A binder at this site on a glutaredoxin domain-containing protein from flowering plants (Mesangiospermae) faced a mixed surface. Helix and strand residues placed greasy side chains beside polar groups, and covering the former without stranding the latter was the chemical problem. All structures and binding outcomes described here came from computation, not measurement.

Target: MDAIRRLTSDKGVVIFSKTSCCMCYTVKVLFNELGVNPMVHELDQNPEGRDIEKALMKLGCSTAVPAVYIGGTFIGSTNEVMSLHLGGYLVPLLIPYQIIV

Starting nanobody: QVQLQESGGGLVQAGGSLRLSCAASGNSIEGYVMGWYRQAPGKEREFVAGIYRTLPFYADSVKGRFTISRDNAKNTVYLQMNSLKPEDTAVYYCAAEDIGSGVEYWGQGTQVTVSS

The predicted pose of the binder on its target:
């Protein structure tokens, strides 16, 4: 829990990901197309990755990755992100964080 | 099934403040995108402010003057309206959208009138 808070606090868009995950790639591409460069943490290449994955699963995620945070708030995984985008809500949520990097 | 009831509308002088409430019943609003919309006579309904989880977003016309918030324990959404202008005069509607199904729920509306 402290690792997630440390990595997501006061940050714009943060994605917990695995390099082997196709859905994670799709979510990263979506954010890039919307003009956002998220901070990506690849859990399969991170020494804390297993602990972070367990913490994400305890938060009630149906899968551990992708896990998307905006402004330190967990907004969901692939289904929630895509539903927010299709509903026209994702872009408004990102406006304060556009052009990050 | 979500039922929404707005309250807090009324008549206020320009430069004044009002706080609108939207009480929800039937289901928790925690997973919904909650929003405020307004409609002046003869105009289309327009978006004012929304909130998903703790993340607010606003129409340009109200940024810096209005603040949306929610209290999940009370199943209620608020709109704090400061520095009110006559052009803010409208019926204000609370709305909830289930992003998974796309189903929308609307309140009955509350009148806000800003006099000069």
């Amino acid at each position: 829990m402290d690792a997630i808070r440390r990595l997501t606090s006061d940050k714009g868009v943060v994605i917990f990901s695995k390099t082997s995950c196709c859905m994670c790639y799709t979510v990263k591409v979506l954010f890039n197309e919307l003009g956002v460069n998220p901070m990506v943490h690849e859990l399969d290449q991170n020494p804390e990755g297993r602990d972070i994955e367990k913490a994400l699963m305890k938060l009630g995620c149906s899968t551990a990755v992708p896990a998307v945070y905006i402004g330190g708030t967990f907004i969901g995984s692939t289904n929630e992100v895509m539903s927010l985008h299709l509903g026209g809500y994702l872009v408004p949520l990102l406006i304060p964080y556009q052009i990050i990097v | 099934q979500v039922q929404l009831q707005e309250s807090g509308g009324g008549l206020v002088q320009a430069g004044g403040s009002l706080r609108l409430s939207c009480a929800a019943s039937g289901n928790s609003i925690e997973g919904y995108v909650m929003g405020w919309y307004r409609q002046a006579p003869g105009k289309e309904r327009e978006f004012v402010a929304g909130i998903y989880r703790t993340l607010p977003f606003y129409a340009d016309s109200v940024k810096g003057r209005f603040t949306i918030s929610r209290d999940n324990a009370k199943n209620t959404v608020y709109l704090q309206m400061n520095s009110l202008k006559p052009e803010d005069t409208a019926v204000y509607y609370c709305a909830a959208e289930d992003i998974g199904s796309g189903v929308e729920y609307w309140g009955q509306g509350t009148q806000v009138t800003v006099s000069s």

Residues are numbered sequentially along each chain, not by an antibody scheme. Mutations always refer to the binder, and each variant was compared with the parent, the best design up to that point.

## Variant 1: G102R

G102R was predicted to bind better than the starting design. The CDR3 glycine had made no steady contact, whereas arginine packed against target L86, and binder I99 shifted from target Y89 to E80. Arginine's long aliphatic stem probably added nonpolar contact while leaving its charge in water. This variant became the parent.

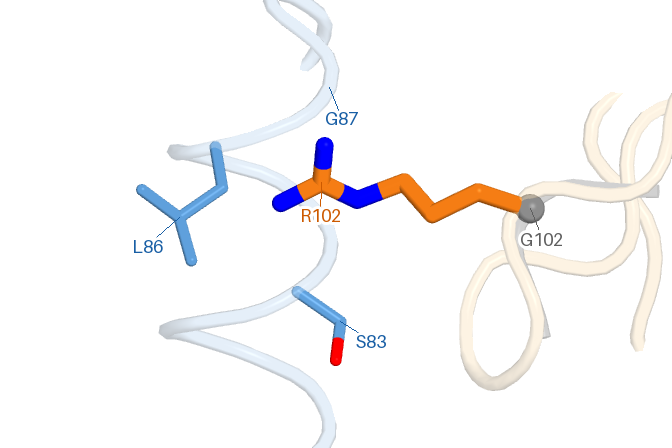
G102R near target S83, L86 and G87, with the old side chain gray, the new one orange and target residues blue. Only one of the repeated predictions is pictured each time, with dashes for its possible hydrogen bonds; the description keeps to bonds found in a majority of the models.

## Variant 2: Y52L + F57W

Y52L + F57W was expected to be a much weaker binder and could not be placed confidently on the target. In CDR2, Y52 had hydrogen-bonded to the backbone of target I75 and packed against I75, L84 and L93, while F57 lay on target Y89, P92 and L93. Leucine lacks the hydroxyl and tryptophan needs more room, so either could have been responsible.

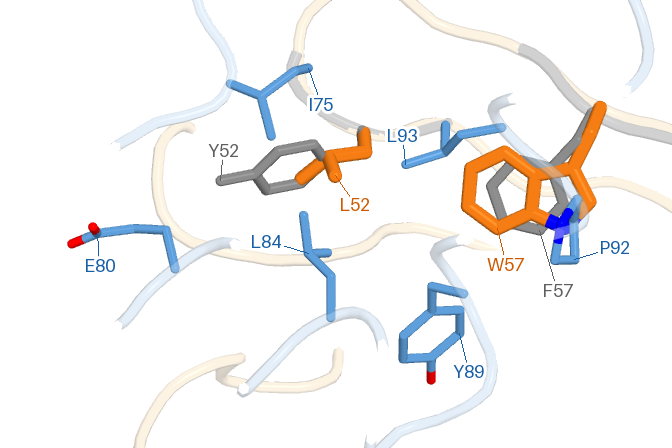
Y52L + F57W overlaid on the parent's pose, with target I75, L84, Y89, P92 and L93.

## Variant 3: F57T

F57T alone underperformed badly in silico, leaving no reliable pose. Short, polar threonine probably could not cover the patch of target Y89, P92 and L93 as the phenyl ring had.

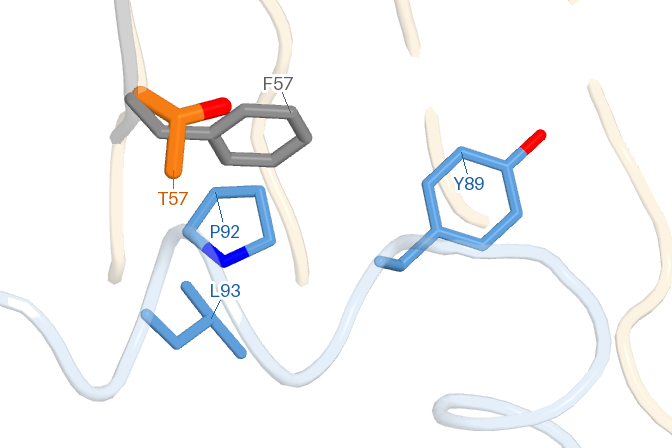
F57T beside target Y89, P92 and L93.

## Variant 4: E97K + I99K

With E97K + I99K in CDR3, binding was predicted to be worse. K97 still touched target Y89 but lost glutamate's hydrogen bond to it. K99 kept isoleucine's contacts with target E80, S83 and L84, while binder R102 left target L86. Lysine's side chain cannot accept a hydrogen bond, which may explain part of the loss.

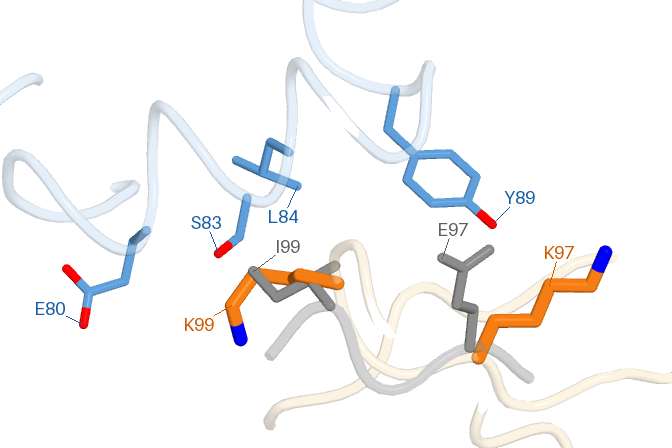
E97K + I99K with target E80, S83, L84 and Y89.

## Variant 5: Y52Q

Y52Q was predicted to bind far worse, and its placement became uncertain. Glutamine can donate a hydrogen bond, but it is shorter than tyrosine and has no ring to lay against target I75, L84 and L93. Polarity alone was apparently not enough.

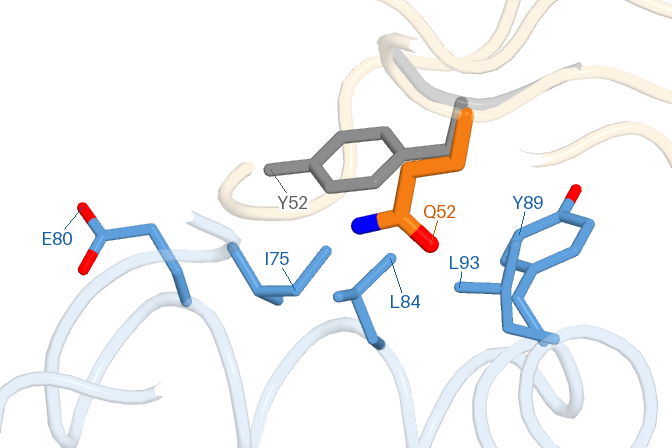
Y52Q superimposed on the parent's pose, among target I75, E80, L84, Y89 and L93.

## Variant 6: V33A + E97S

The pair V33A + E97S underperformed by a wide margin in silico and gave no trustworthy pose. V33 in CDR1 and E97 had both packed against target Y89, with E97 also hydrogen-bonding to it. Shortening both probably left that tyrosine poorly held.

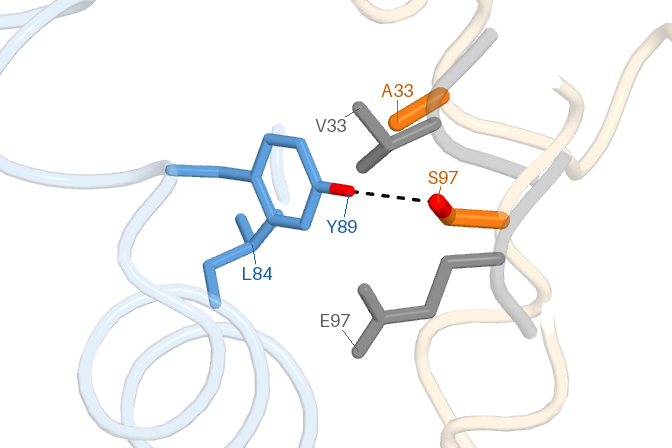
V33A + E97S near target L84 and Y89.

## Variant 7: L55W + E97D

L55W + E97D was expected to be a far weaker binder, with no dependable pose. L55 in CDR2 had nestled among target I70, T73, I75, L93 and Y97, where tryptophan may have been too bulky. Aspartate also shortened the binder's reach toward target Y89, and this variant alone could not separate the two effects.

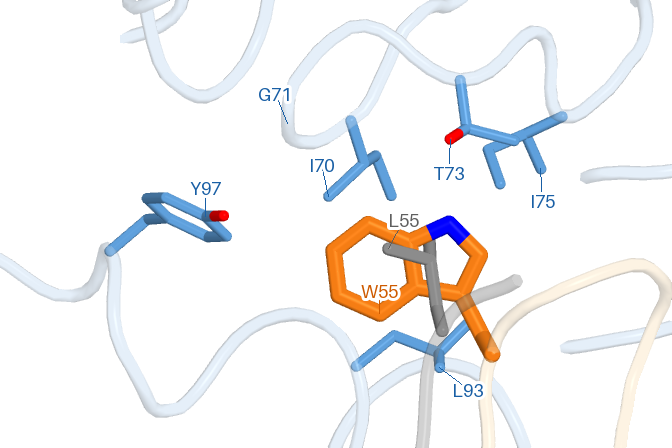
L55W among target I70, T73, I75, L93 and Y97.

## Variant 8: R53I + T54V

For R53I + T54V, predicted binding was much worse and no pose was convincing. In CDR2, R53 had packed against target T73 and T54 had hydrogen-bonded to it. Two purely nonpolar side chains may have suited this polar strand residue poorly.

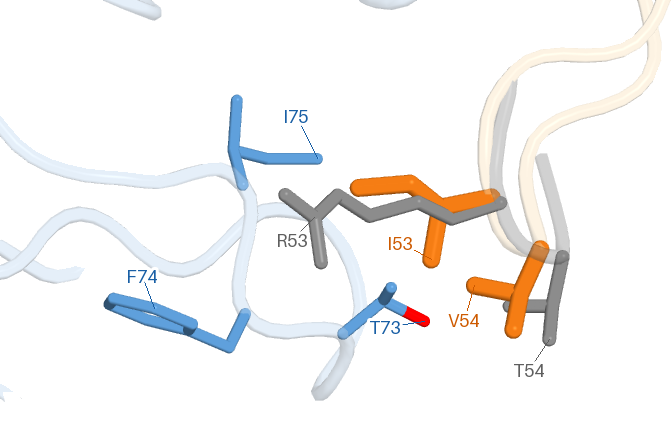
R53I + T54V laid onto the parent's pose, beside target T73, F74 and I75.

## Variant 9: Y52S + T54D

Y52S + T54D strongly underperformed in silico and lacked a confident placement. Serine kept a hydroxyl but probably could neither reach the backbone of target I75 nor fill the ring's space. Aspartate added a charge where threonine had bonded to target T73, with an unknown share in the result.

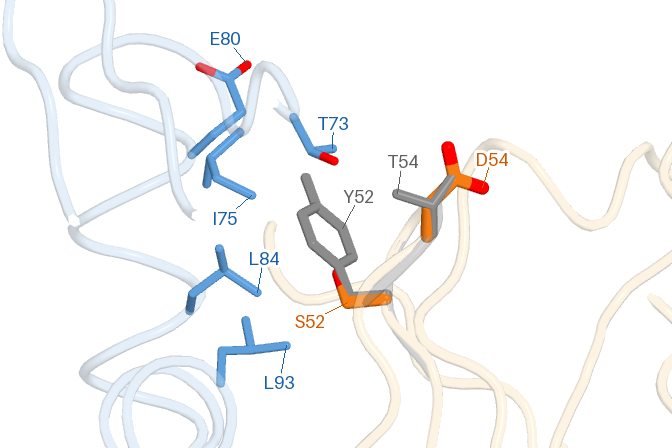
Y52S + T54D overlaid on the parent's pose, with target T73, I75, E80, L84 and L93.

## Variant 10: F57R + R102H

F57R + R102H was predicted to bind far worse and found no reliable pose. It put a charge in place of the ring covering target Y89, P92 and L93, and shortened the side chain that had reached target L86. Given F57T, losing the ring may have been sufficient.

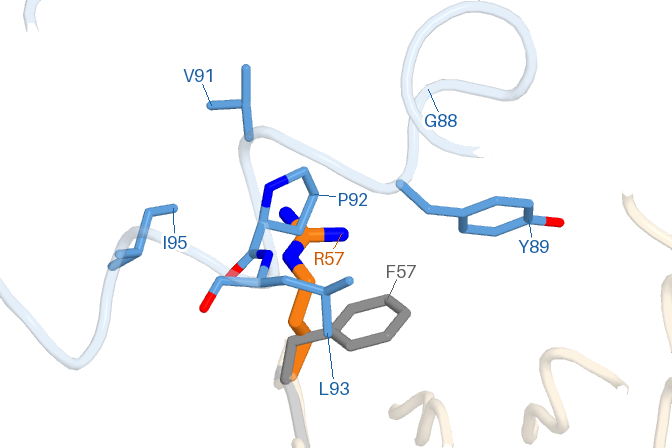
F57R superimposed on the parent's pose, near target Y89, P92 and L93.

## Variant 11: E97D + G100L

E97D + G100L outperformed the parent in silico and replaced it. D97 preserved both the hydrogen bond and the packing with target Y89. G100 had only grazed target S83, whereas L100 packed against N79, and binder I99 moved from target E80 back to Y89. The added leucine surface plausibly helped, although neither mutation was tested alone. Since aspartate was tolerated here, L55W became the likelier cause of the loss in variant 7.

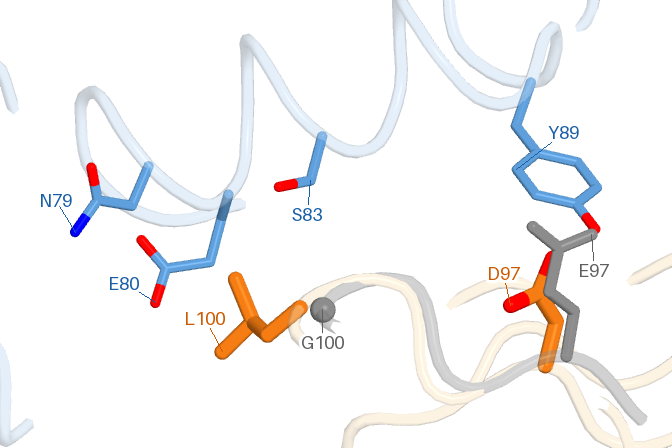
E97D + G100L with target N79, E80, S83 and Y89.

## Variant 12: Y52R + S101R

Y52R + S101R was expected to be a much weaker binder, and its pose was unresolved. S101 in CDR3 had made no steady contact, so suspicion fell on position 52, where arginine would bring a charge against target I75, L84 and L93.

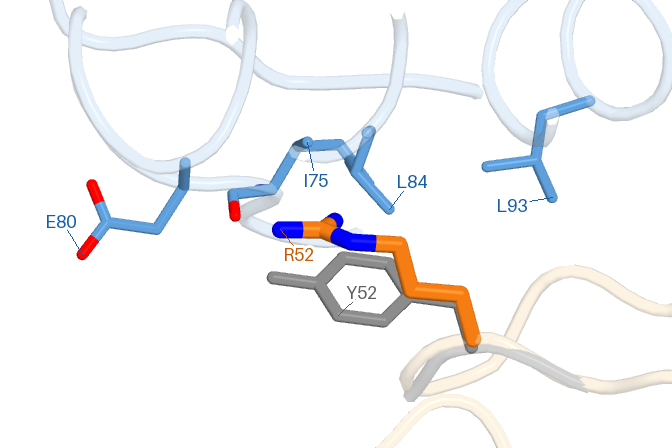
Y52R laid onto the parent's pose, among target I75, E80, L84 and L93.

## Variant 13: D97W + R102V

D97W + R102V underperformed severely in silico. W97 packed against target S83, L84, G87 and Y89 but lost aspartate's hydrogen bond, and V102 no longer reached target L86. Binder Y37 gained a hydrogen bond to target Y89, while I99 traded Y89 for E80 and formed a backbone hydrogen bond to S83. The new contacts apparently did not make up for what was lost.

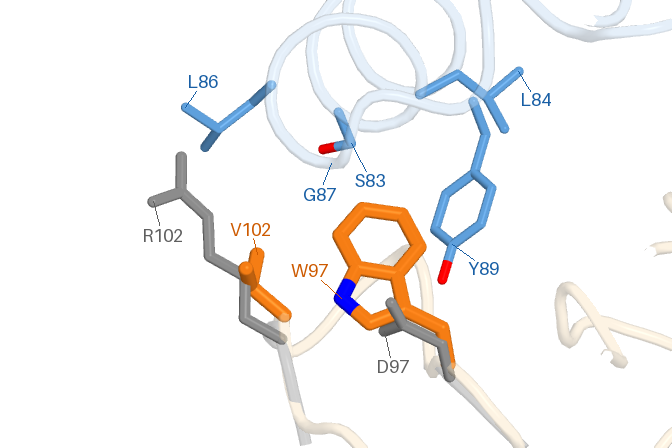
D97W + R102V with target S83, L84, L86, G87 and Y89.

## Variant 14: R102Y

R102Y was predicted to bind worse. Where arginine had packed against target L86, tyrosine only brushed S83 and L86. A flexible chain seemed to reach this helix better than a rigid ring, although the lost charge may also have mattered.

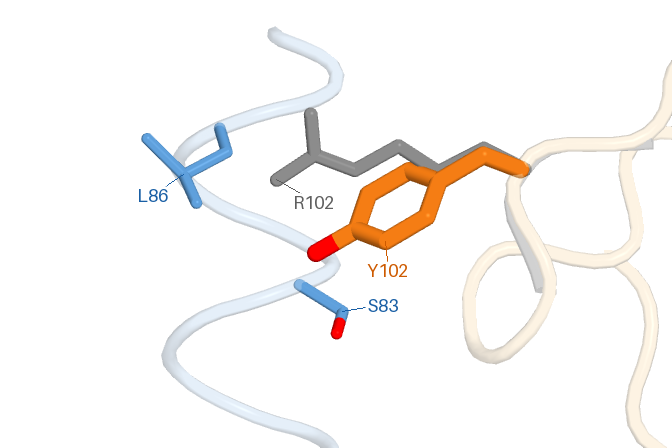
R102Y beside target S83 and L86.

## Variant 15: I29T + T54R

I29T + T54R was expected to be a stronger binder and became the parent. Position 29 in CDR1 made no steady contact before or after. R54 gave up threonine's hydrogen bond to target T73 and only skimmed G72 and T73, and binder R53 lost its packing on T73. These contacts did not explain the gain.

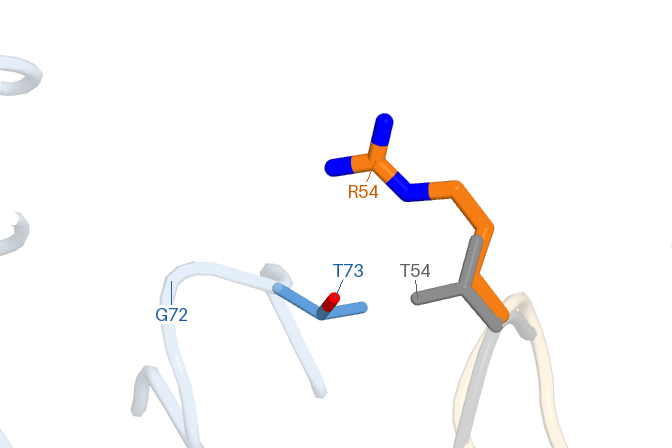
T54R near target G72 and T73.

## Variant 16: L55Y

With L55Y, binding was predicted to be far worse. Tyrosine kept leucine's contacts with target I70, T73, I75 and L93 and added a hydrogen bond to the I70 backbone. However, binder Y52 lost target L93, and F57 lost both P92 and L93. The larger ring probably pried its neighbors off the target, consistent with the suspected crowding by L55W.

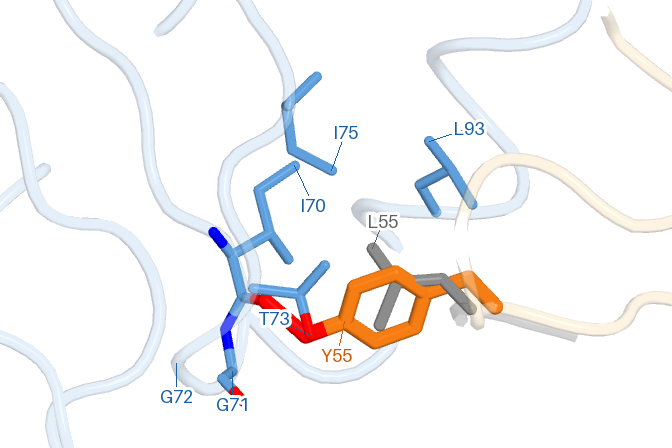
L55Y among target I70, T73, I75 and L93.

## Variant 17: I99Y + E104K

I99Y + E104K outperformed the parent in silico, and both mutations were carried forward. I99 had packed against target S83, L84 and Y89; Y99 covered E80, S83 and L84. Position 104 in CDR3 stayed in marginal contact with target Y89, and binder R53 regained T73. A broad ring with a polar tip may have suited this mixed helix face, but the charge reversal could also have contributed.

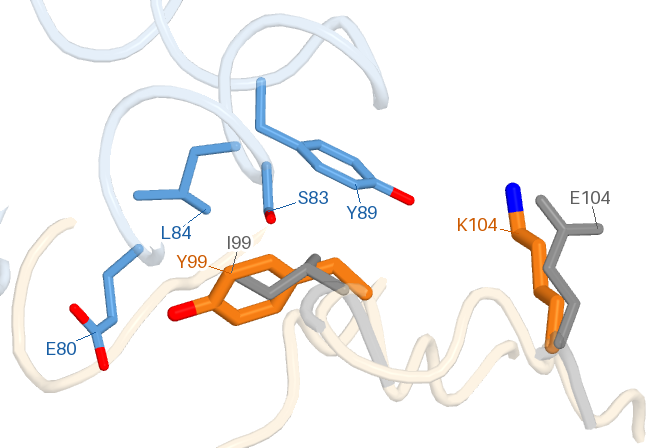
I99Y + E104K with target E80, S83, L84 and Y89.

## Variant 18: Y52S + R102T

Y52S + R102T was expected to be a far weaker binder and yielded no credible pose. It removed both the tyrosine bonded to target I75 and the arginine resting on target L86. The result matched every other replacement of Y52, though R102T may have added to it.

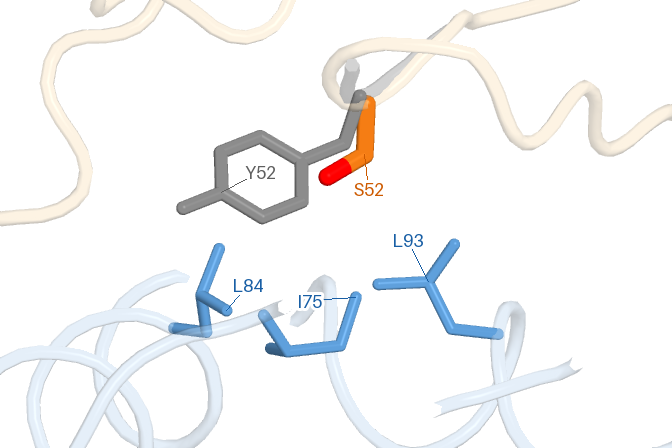
Y52S overlaid on the parent's pose, near target I75, L84 and L93.

## Variant 19: V33L

V33L was predicted to bind worse. Leucine still packed against target Y89, as valine had, but binder F57 lost its contact with that residue. The extra carbon probably crowded a tyrosine that several binder side chains shared.

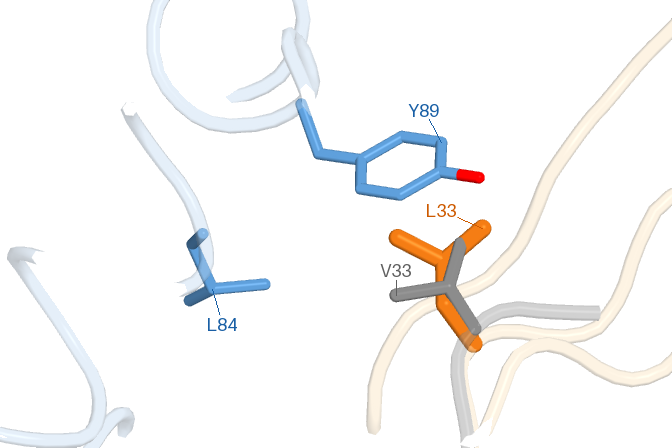
V33L beside target L84 and Y89.

## What the target wanted

The best design was variant 17, carrying I29T + T54R + E97D + I99Y + G100L + G102R + E104K. It was predicted to bind far better than the start, with a confidently modelled interface.

Final nanobody: QVQLQESGGGLVQAGGSLRLSCAASGNSTEGYVMGWYRQAPGKEREFVAGIYRRLPFYADSVKGRFTISRDNAKNTVYLQMNSLKPEDTAVYYCAADDYLSRVKYWGQGTQVTVSS

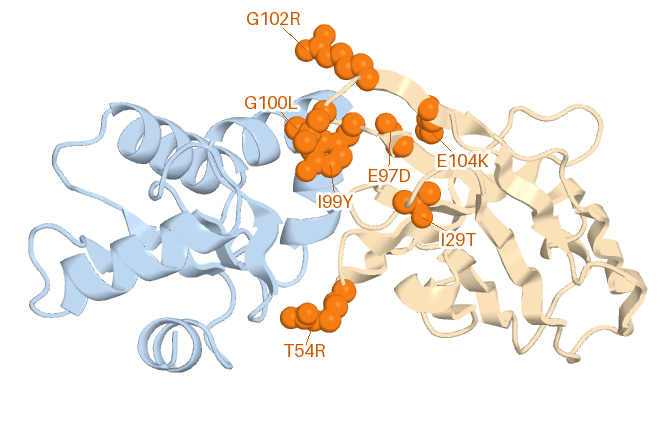
The final complex, with the target pale blue, the binder pale orange and side chains that differ from the start as orange spheres.

The predictions favored a closely fitted CDR2 core over target I70, I75, L84, Y89, P92 and L93. The binder needed tyrosine at 52 for packing and a hydrogen bond to the I75 backbone, leucine at 55, and phenylalanine at 57. Target Y89 was best served by a compact valine at binder position 33 and a carboxylate at 97.

The edges allowed more change. In the final model, binder R53 hydrogen-bonded to the backbone of target F74 and R54 to T73. Along the target helix, the predictions favored a CDR3 with Y99 over E80, S83 and L84, L100 against N79 and E80, and R102 on L86, though only R102 was shown to help on its own.

They argued against replacing the rings at binder positions 52 and 57, enlarging 33 or 55, or giving up the acid at 97. Above all, new contacts were a poor trade when they displaced the core.